User: How does this starting minibinder sit on bacterial 30S ribosomal protein S23?

Target: MSFKELDLWEKSIELVTDIYSLTKKFPKSEIYGLTMQMRRAAVSIPSNIAEGNGRGSSKEFIQFLIVSRGSLTELMTQVEISKRLGFIPKDESKDLLEKMERIMMMLNKLITTLRSKLNS

Starting design: DAREDLKKLYARFKKIQPKLRKIAKEEGGDNKEVYKLFRAARAFFRSQLRKIEEDEKKKKKKK

Predicted complex (target, then binder):
């Protein structure tokens, strides 16, 4: 459990770094649009994982993980939009979306594991 | 090994902090989200370290 939480958090931090680097290349007209929105969504993911982990109960942790999952879904949509607008090359967007899908699977698995603990 | 894993993660995070800060400053963006992340990360590392220390204390009492 502890290693899964650390790995998930580390992967989400890597995602933040990727999003900041990617959006650095976006048009300046997007500073208060997609650039800001995507960076906010990306930061929310590891922030809520860490906050939930610090609460000390599985029930509270699940609530924060659900928020992280929502932010990840929002970010996936924004990456797809950015791809269709031509801000991101197709191959880079594919690799980024695959990374986010792996994080989504890790989040879902952790939520399932924690719910299992509450029901036992 | 849990302590070593946490040390490695902390070291990587320390390398990431100035990179994120620099990018945010260069674009004139609001650094509030980055500081929020740093605060949450410190709490996370503190929580994980406490769990490790408690575990190590229990193992020492058995010796």
């Amino acid at each position: 459990m502890s290693f899964k939480e650390l790995d998930l958090w580390e992967k989400s931090i890597e995602l933040v770094t990727d999003i900041y680097s990617l959006t650095k290349k976006f048009p300046k007209s997007e500073i208060y649009g997609l650039t800001m929105q995507m960076r906010r969504a990306a930061v929310s993911i590891p922030s809520n994982i860490a906050e939930g982990n610090g609460r000390g109960s599985s029930k509270e942790f699940i609530q924060f993980l659900i928020v992280s999952r929502g932010s990840l879904t929002e970010l996936m949509t924004q990456v797809e939009i950015s791809k269709r607008l031509g801000f991101i090359p197709k191959d880079e967007s594919k690799d980024l979306l695959e990374k986010m899908e792996r994080i989504m699977m890790m989040l879902n698995k952790l939520i399932t594991t924690l719910r299992s603990k509450l029901n036992s | 090994d849990a302590r070593e894993d946490l040390k490695k993660l902390y070291a990587r995070f320390k390398k990431i902090q100035p990179k994120l800060r620099k990018i945010a400053k260069e674009e004139g963006g609001d650094n509030k989200e980055v500081y929020k992340l740093f605060r949450a990360a410190r709490a996370f590392f503190r929580s994980q370290l406490r769990k490790i220390e408690e575990d190590e204390k229990k193992k020492k009492k058995k010796k």

Advisor: Two binder helices lie against a mostly helical surface. The first runs along the target's Trp9, Ile13 and Tyr20, flanked by salt bridges. The second rests Phe44 against the target's Leu6, Trp9, Ala50 and Asn53. All structures and binding effects here are computed from modelled interfaces, not measured.

User: What happens with threonine in place of Ile16, lysine in place of Tyr35 and arginine in place of Lys60?

Advisor: Predicted binding is about the same, so the start remains the working design. Position 16, on the first helix, trades the target's Ile13 for Thr17. The other two, on the second helix, make no lasting contact before or after.

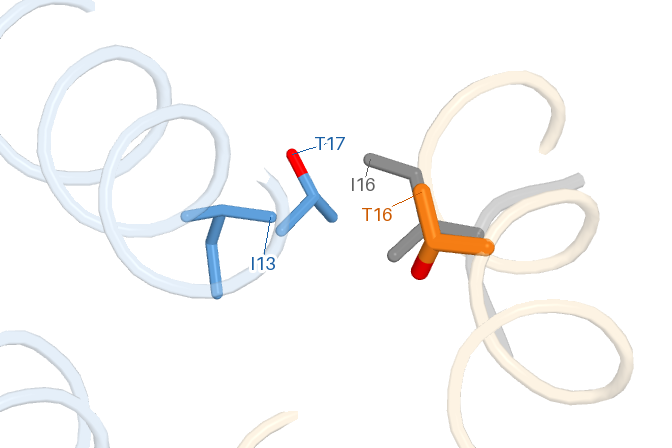
Threonine (orange) in place of Ile16 (gray), with target Ile13 and Thr17 (blue). Throughout, dashed lines are the polar contacts of just the one model drawn; the text follows the consensus of the predictions, so the two can differ.

User: And glutamine in place of Asp1, proline in place of Phe13 and threonine in place of Lys51?

Advisor: The modelled interface deteriorates sharply, leaving no reliable pose. Asp1 is free of the target and Lys51 only grazes it, but Phe13 lies against target Trp9. Proline there may disrupt the first helix, though the substitutions aren't tested separately.

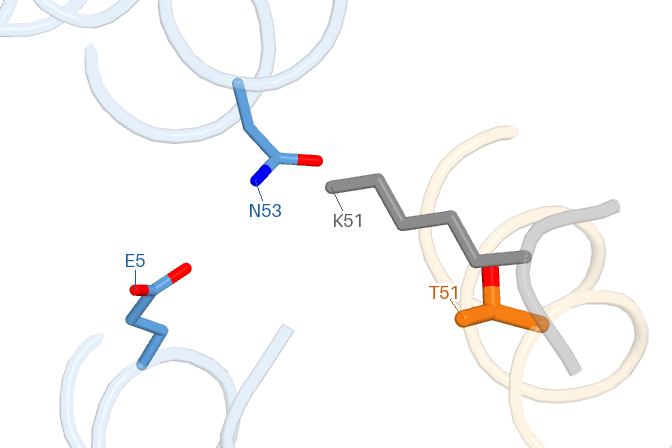
Threonine in place of Lys51, with target Glu5 and Asn53.

User: What about valine in place of Ile16, arginine in place of Lys36 and isoleucine in place of Ala43?

Advisor: Predicted binding is much stronger, and this becomes the working design. Val16 keeps target Ile13 and adds Trp9. On the second helix, previously idle position 36 now meets the target's Ser47, hydrogen-bonds to Asn48 and pairs with Glu51, plausibly through arginine's broad charged tip. Ile43 brushes target Ala50. No substitution earns the credit alone.

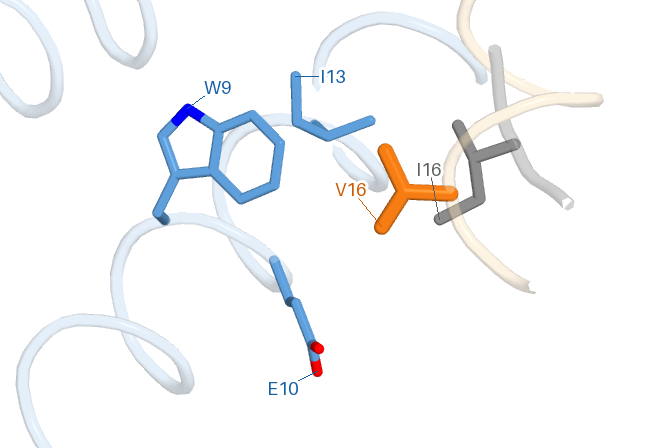
Valine in place of Ile16, with target Trp9, Glu10 and Ile13.

User: Next, glutamate in place of Lys8, lysine in place of Gln17 and lysine in place of Phe44?

Advisor: These are predicted to destabilize the complex greatly. The binder shifts, position 8 loses target Phe3, and position 17 stays unengaged. Lys44 leaves the patch around target Trp9 for Met1, perhaps because a charge suits that largely nonpolar site poorly.

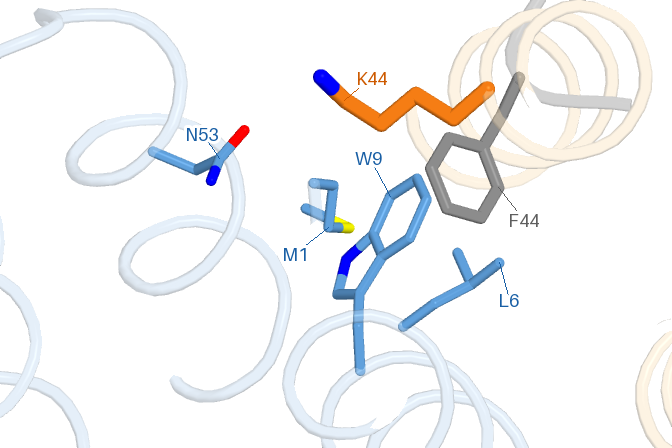
Lysine in place of Phe44, with target Met1, Leu6, Trp9 and Asn53.

User: How about glutamine in place of Glu26, leucine in place of Glu33 and phenylalanine in place of Ala40?

Advisor: Predicted binding is far weaker, with no dependable placement. Glutamine cannot keep Glu26's salt bridge to target Lys24, and leucine removes a charge near target Arg40. Ala40 sits against target Ser47, where a ring may not fit.

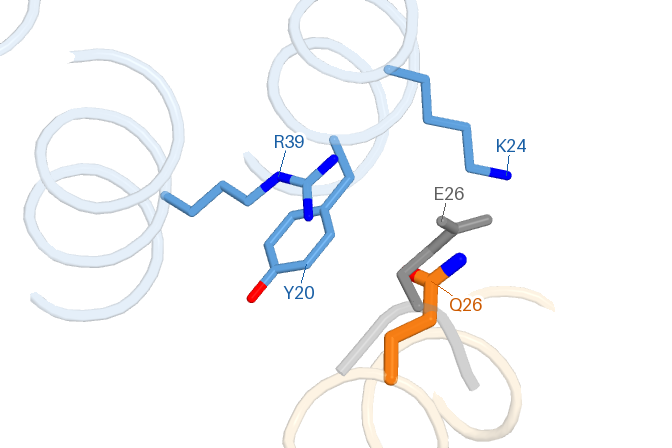
Glutamine in place of Glu26, with target Tyr20, Lys24 and Arg39.

User: What does glutamate in place of Lys8 do alone?

Advisor: The modelled interface deteriorates badly. This first-helix position loses target Phe3, the binder moves, and its Arg12 parts from target Leu6 and Asp7. Repulsion from the target's nearby acids might contribute in this design.

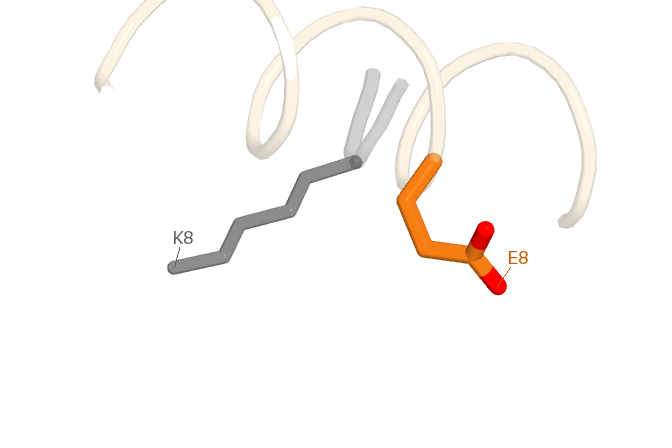
Glutamate in place of Lys8, with no target residue near enough to draw.

User: And leucine in place of Ile23, asparagine in place of Arg36 and tryptophan in place of Asp55?

Advisor: Predicted binding is weaker. Leu23, on the first helix, keeps target Tyr20 but exchanges Val16 and Thr17 for Lys24. Short, neutral Asn36 loses the links to target Asn48 and Glu51, a plausible cost. Trp55 gives up a faint touch on target Met1.

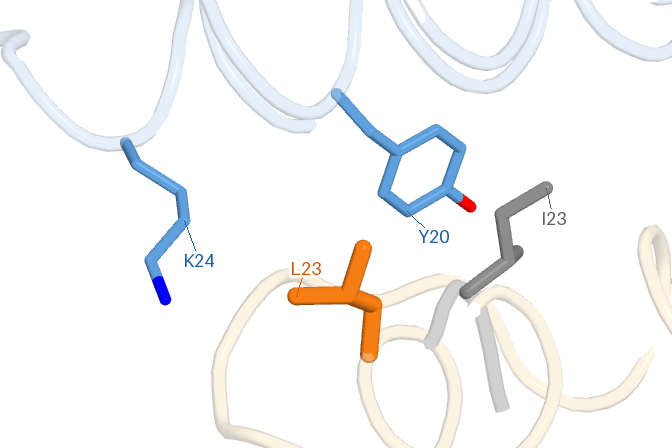
Leucine in place of Ile23, with target Tyr20 and Lys24.

User: What of glutamate in place of Lys8, threonine in place of Val16 and alanine in place of Ser47?

Advisor: The set is predicted to destabilize the complex severely. As the binder shifts, Glu8 loses target Phe3 and polar Thr16 leaves target Trp9 and Ile13. Ala47 lacks the hydroxyl that bonds to target Asn53. Glu8 alone is already costly, so the others' share is unclear.

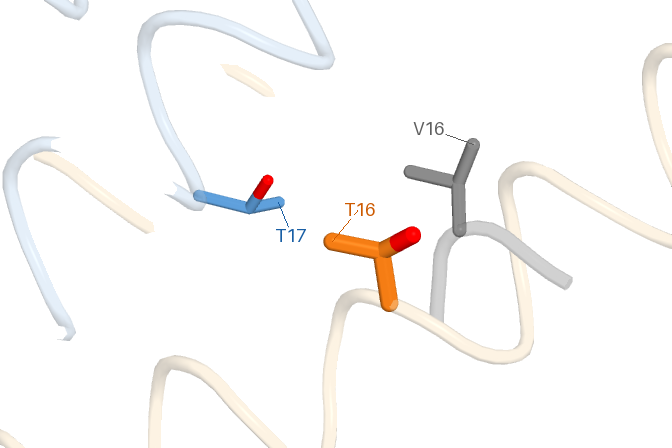
Threonine in place of Val16, with target Thr17.

User: Then glutamine in place of Arg12, leucine in place of Lys19 and isoleucine in place of Ala40?

Advisor: Predicted binding is much weaker, and no trustworthy pose emerges. Glutamine cannot reproduce Arg12's salt bridges to target Asp7 and Glu10. The replaced Lys19 lies along target Ile13 and Thr17, and position 40 again gains bulk. Any of these could matter.

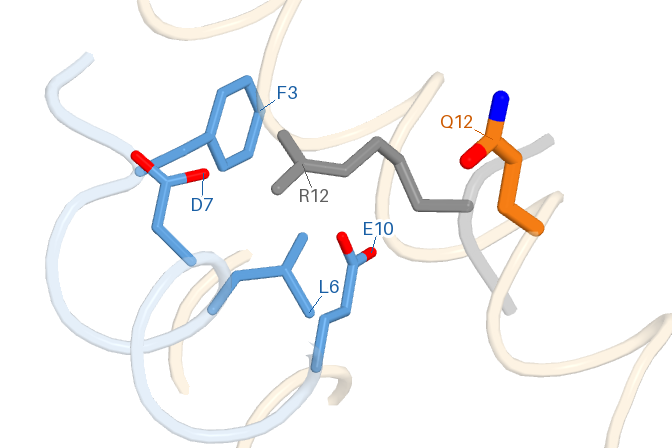
Glutamine in place of Arg12, with target Phe3, Leu6, Asp7 and Glu10.

User: What follows from threonine in place of Lys22, tryptophan in place of Ile23 and methionine in place of Ala41?

Advisor: The modelled interface deteriorates markedly. Thr22 drops a light touch on target Ser21, Trp23 keeps target Thr17 and Tyr20 but loses Val16, and Met41 still meets target Trp9. The added bulk may explain why the binder shifts and Arg12 loses target Asp7.

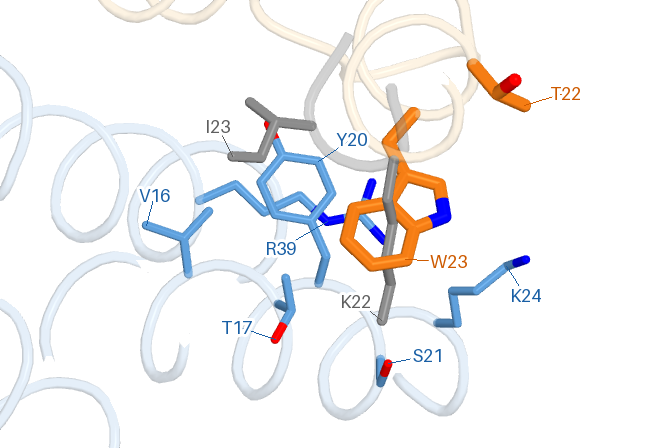
Tryptophan in place of Ile23 and threonine in place of Lys22, with target residues including Tyr20 and Ser21.

User: And glycine in place of Arg12, tyrosine in place of Glu27 and tyrosine in place of Phe44?

Advisor: Predicted binding is far weaker, without a credible pose. Glycine removes Arg12's salt bridges and tends to loosen helices. Glu27's hydrogen bond to target Tyr20 is put at risk, and Tyr44 adds a hydroxyl to a possibly snug site.

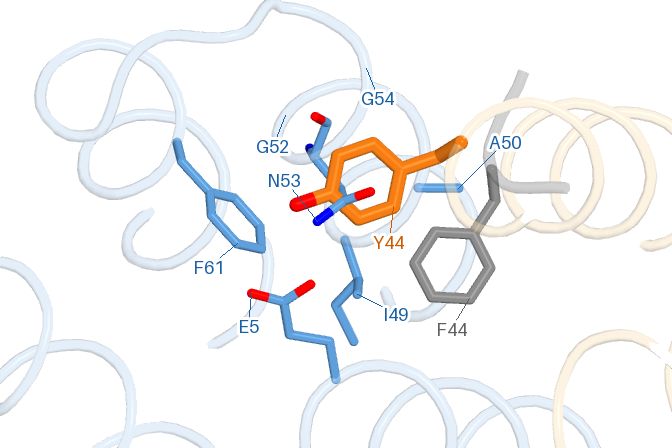
Tyrosine in place of Phe44, with target residues including Ala50 and Asn53.

User: What about just methionine in place of Phe44?

Advisor: It is predicted to stabilize the complex and joins the working design. Met44 keeps target Leu6, Trp9, Ala50 and Asn53, releasing Glu5. A flexible nonpolar chain may fit better than a rigid ring. Binder Arg36 now bonds to target Ser44, while binder Arg39 pairs with target Glu51.

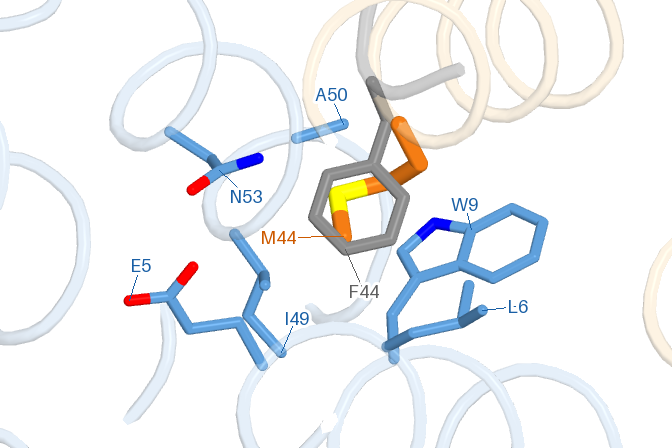
Methionine in place of Phe44, with target residues including Leu6, Trp9, Ala50 and Asn53.

User: Now tyrosine in place of Lys19, tyrosine in place of Leu20 and threonine in place of Arg36?

Advisor: The modelled interface deteriorates greatly. The tyrosines hydrogen-bond to target Ser21 and Thr17, but both leave Ile13, and Lys19's salt bridge to target Glu14 disappears. Thr36 loses the bond to target Ser44. The new bonds apparently don't repay these losses.

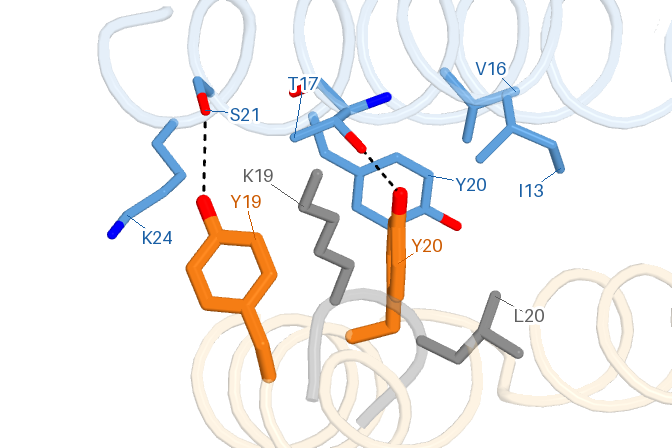
Tyrosines in place of Lys19 and Leu20, with target residues including Ile13, Thr17 and Ser21.

User: How about phenylalanine in place of Leu9, tryptophan in place of Glu33 and leucine in place of Ala41?

Advisor: Predicted binding is much weaker. Phe9 loses slight contact with target Phe3 and Leu6, and Leu41 stays on target Trp9. Trp33 adds target Arg39 to Arg40 and Val43, but removes a negative charge beside those arginines, which may hurt.

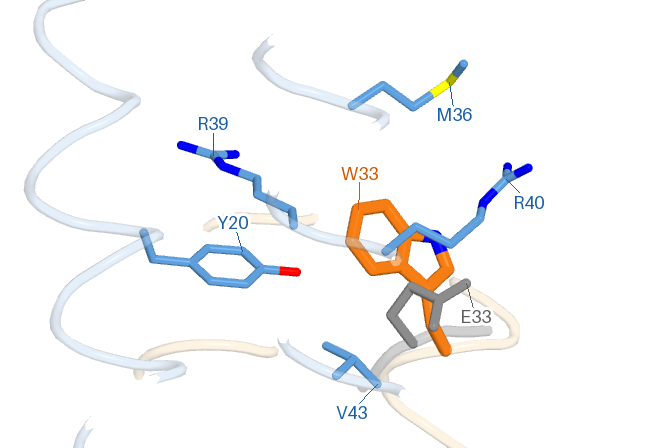
Tryptophan in place of Glu33, with target residues including Arg39, Arg40 and Val43.

User: And glutamate in place of Lys8, leucine in place of Ile23 and tyrosine in place of Ala41?

Advisor: The modelled interface improves, and all three enter the working design. Glu8 holds target Phe3 this time, so its earlier cost seems to depend on context. Leu23 keeps only target Tyr20, and binder Gln48 bonds to target Asn53. Tyr41 offers target Trp9 an aromatic partner, but the contacts don't single out a cause.

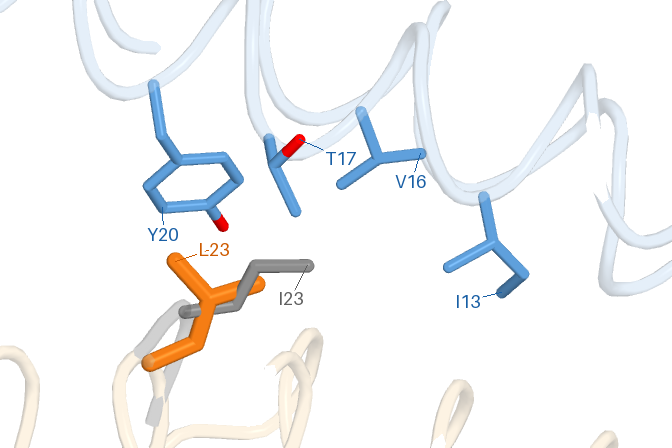
Leucine in place of Ile23, with target Ile13, Val16, Thr17 and Tyr20.

User: What about leucine in place of Glu33, phenylalanine in place of Met44 and glutamate in place of Asp55?

Advisor: Together they are predicted to destabilize the complex substantially. The binder shifts, Phe44 misses target Trp9, and Glu55 leaves target Met1. Leu33 lies against the target's Arg39 and Arg40 without a complementary charge.

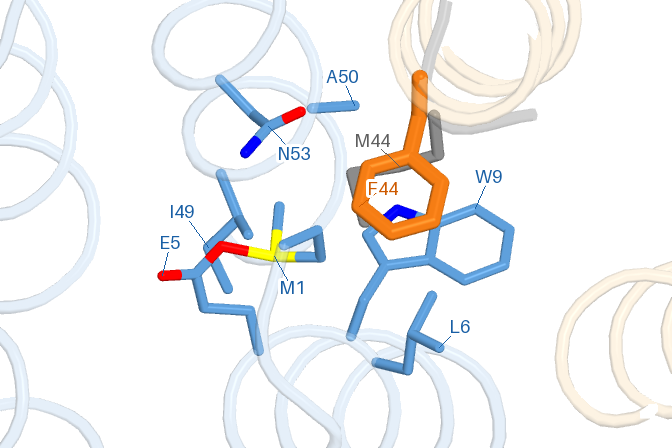
Phenylalanine in place of Met44, with target residues including Leu6 and Trp9.

User: And alanine in place of Gly29, valine in place of Tyr35 and phenylalanine in place of Met44?

Advisor: Predicted binding is far weaker, with no reliable pose. Neither Gly29, in the connecting loop, nor Tyr35 steadily touches the target, so their replacements might disturb the binder's fold. Restoring the ring at 44 may also contribute.

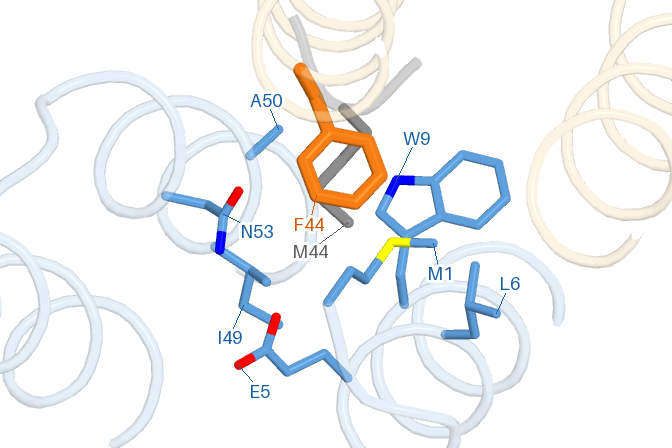
Phenylalanine in place of Met44, with target residues including Trp9, Ala50 and Asn53.

User: Which design comes out best?

Advisor: The one carrying Glu8, Val16, Leu23, Arg36, Tyr41, Ile43 and Met44. Its predicted binding is much stronger than the start's, and its modelled pose is confident.

Final design: DAREDLKELYARFKKVQPKLRKLAKEEGGDNKEVYRLFRAYRIMFRSQLRKIEEDEKKKKKKK

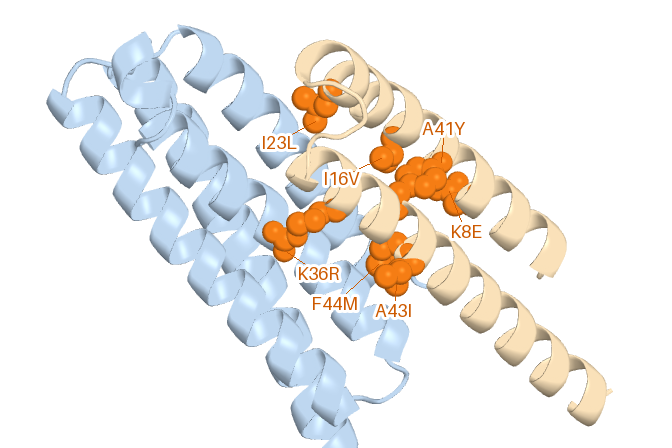
The final complex, target pale blue and binder pale orange, with substituted side chains as orange spheres.

User: So what does this target want from a binder?

Advisor: The predictions favor covering the target's Trp9 with nonpolar and aromatic side chains: Phe13, Val16, Tyr41 and Met44. Methionine over phenylalanine at 44 is the only gain isolated in its own round. Binder Leu20, Leu23 and Leu37 extend that cover to target Ile13, Tyr20 and Val43.

Around it, they favor complementary charges: binder Arg12 for target Asp7 and Glu10, binder Arg39 for target Glu51, and binder glutamates at 26, 27 and 33 near target Lys24, Arg39 and Arg40. The binder's Arg36, Ser47 and Gln48 supply hydrogen bonds.

They disfavor proline at 13, bulk at 40, charge at 44, shortening Arg12 or Arg36, and removing Glu33's charge, though these warnings all come from combined substitutions. Glutamate at 8 needs care, since it is favored only alongside other changes.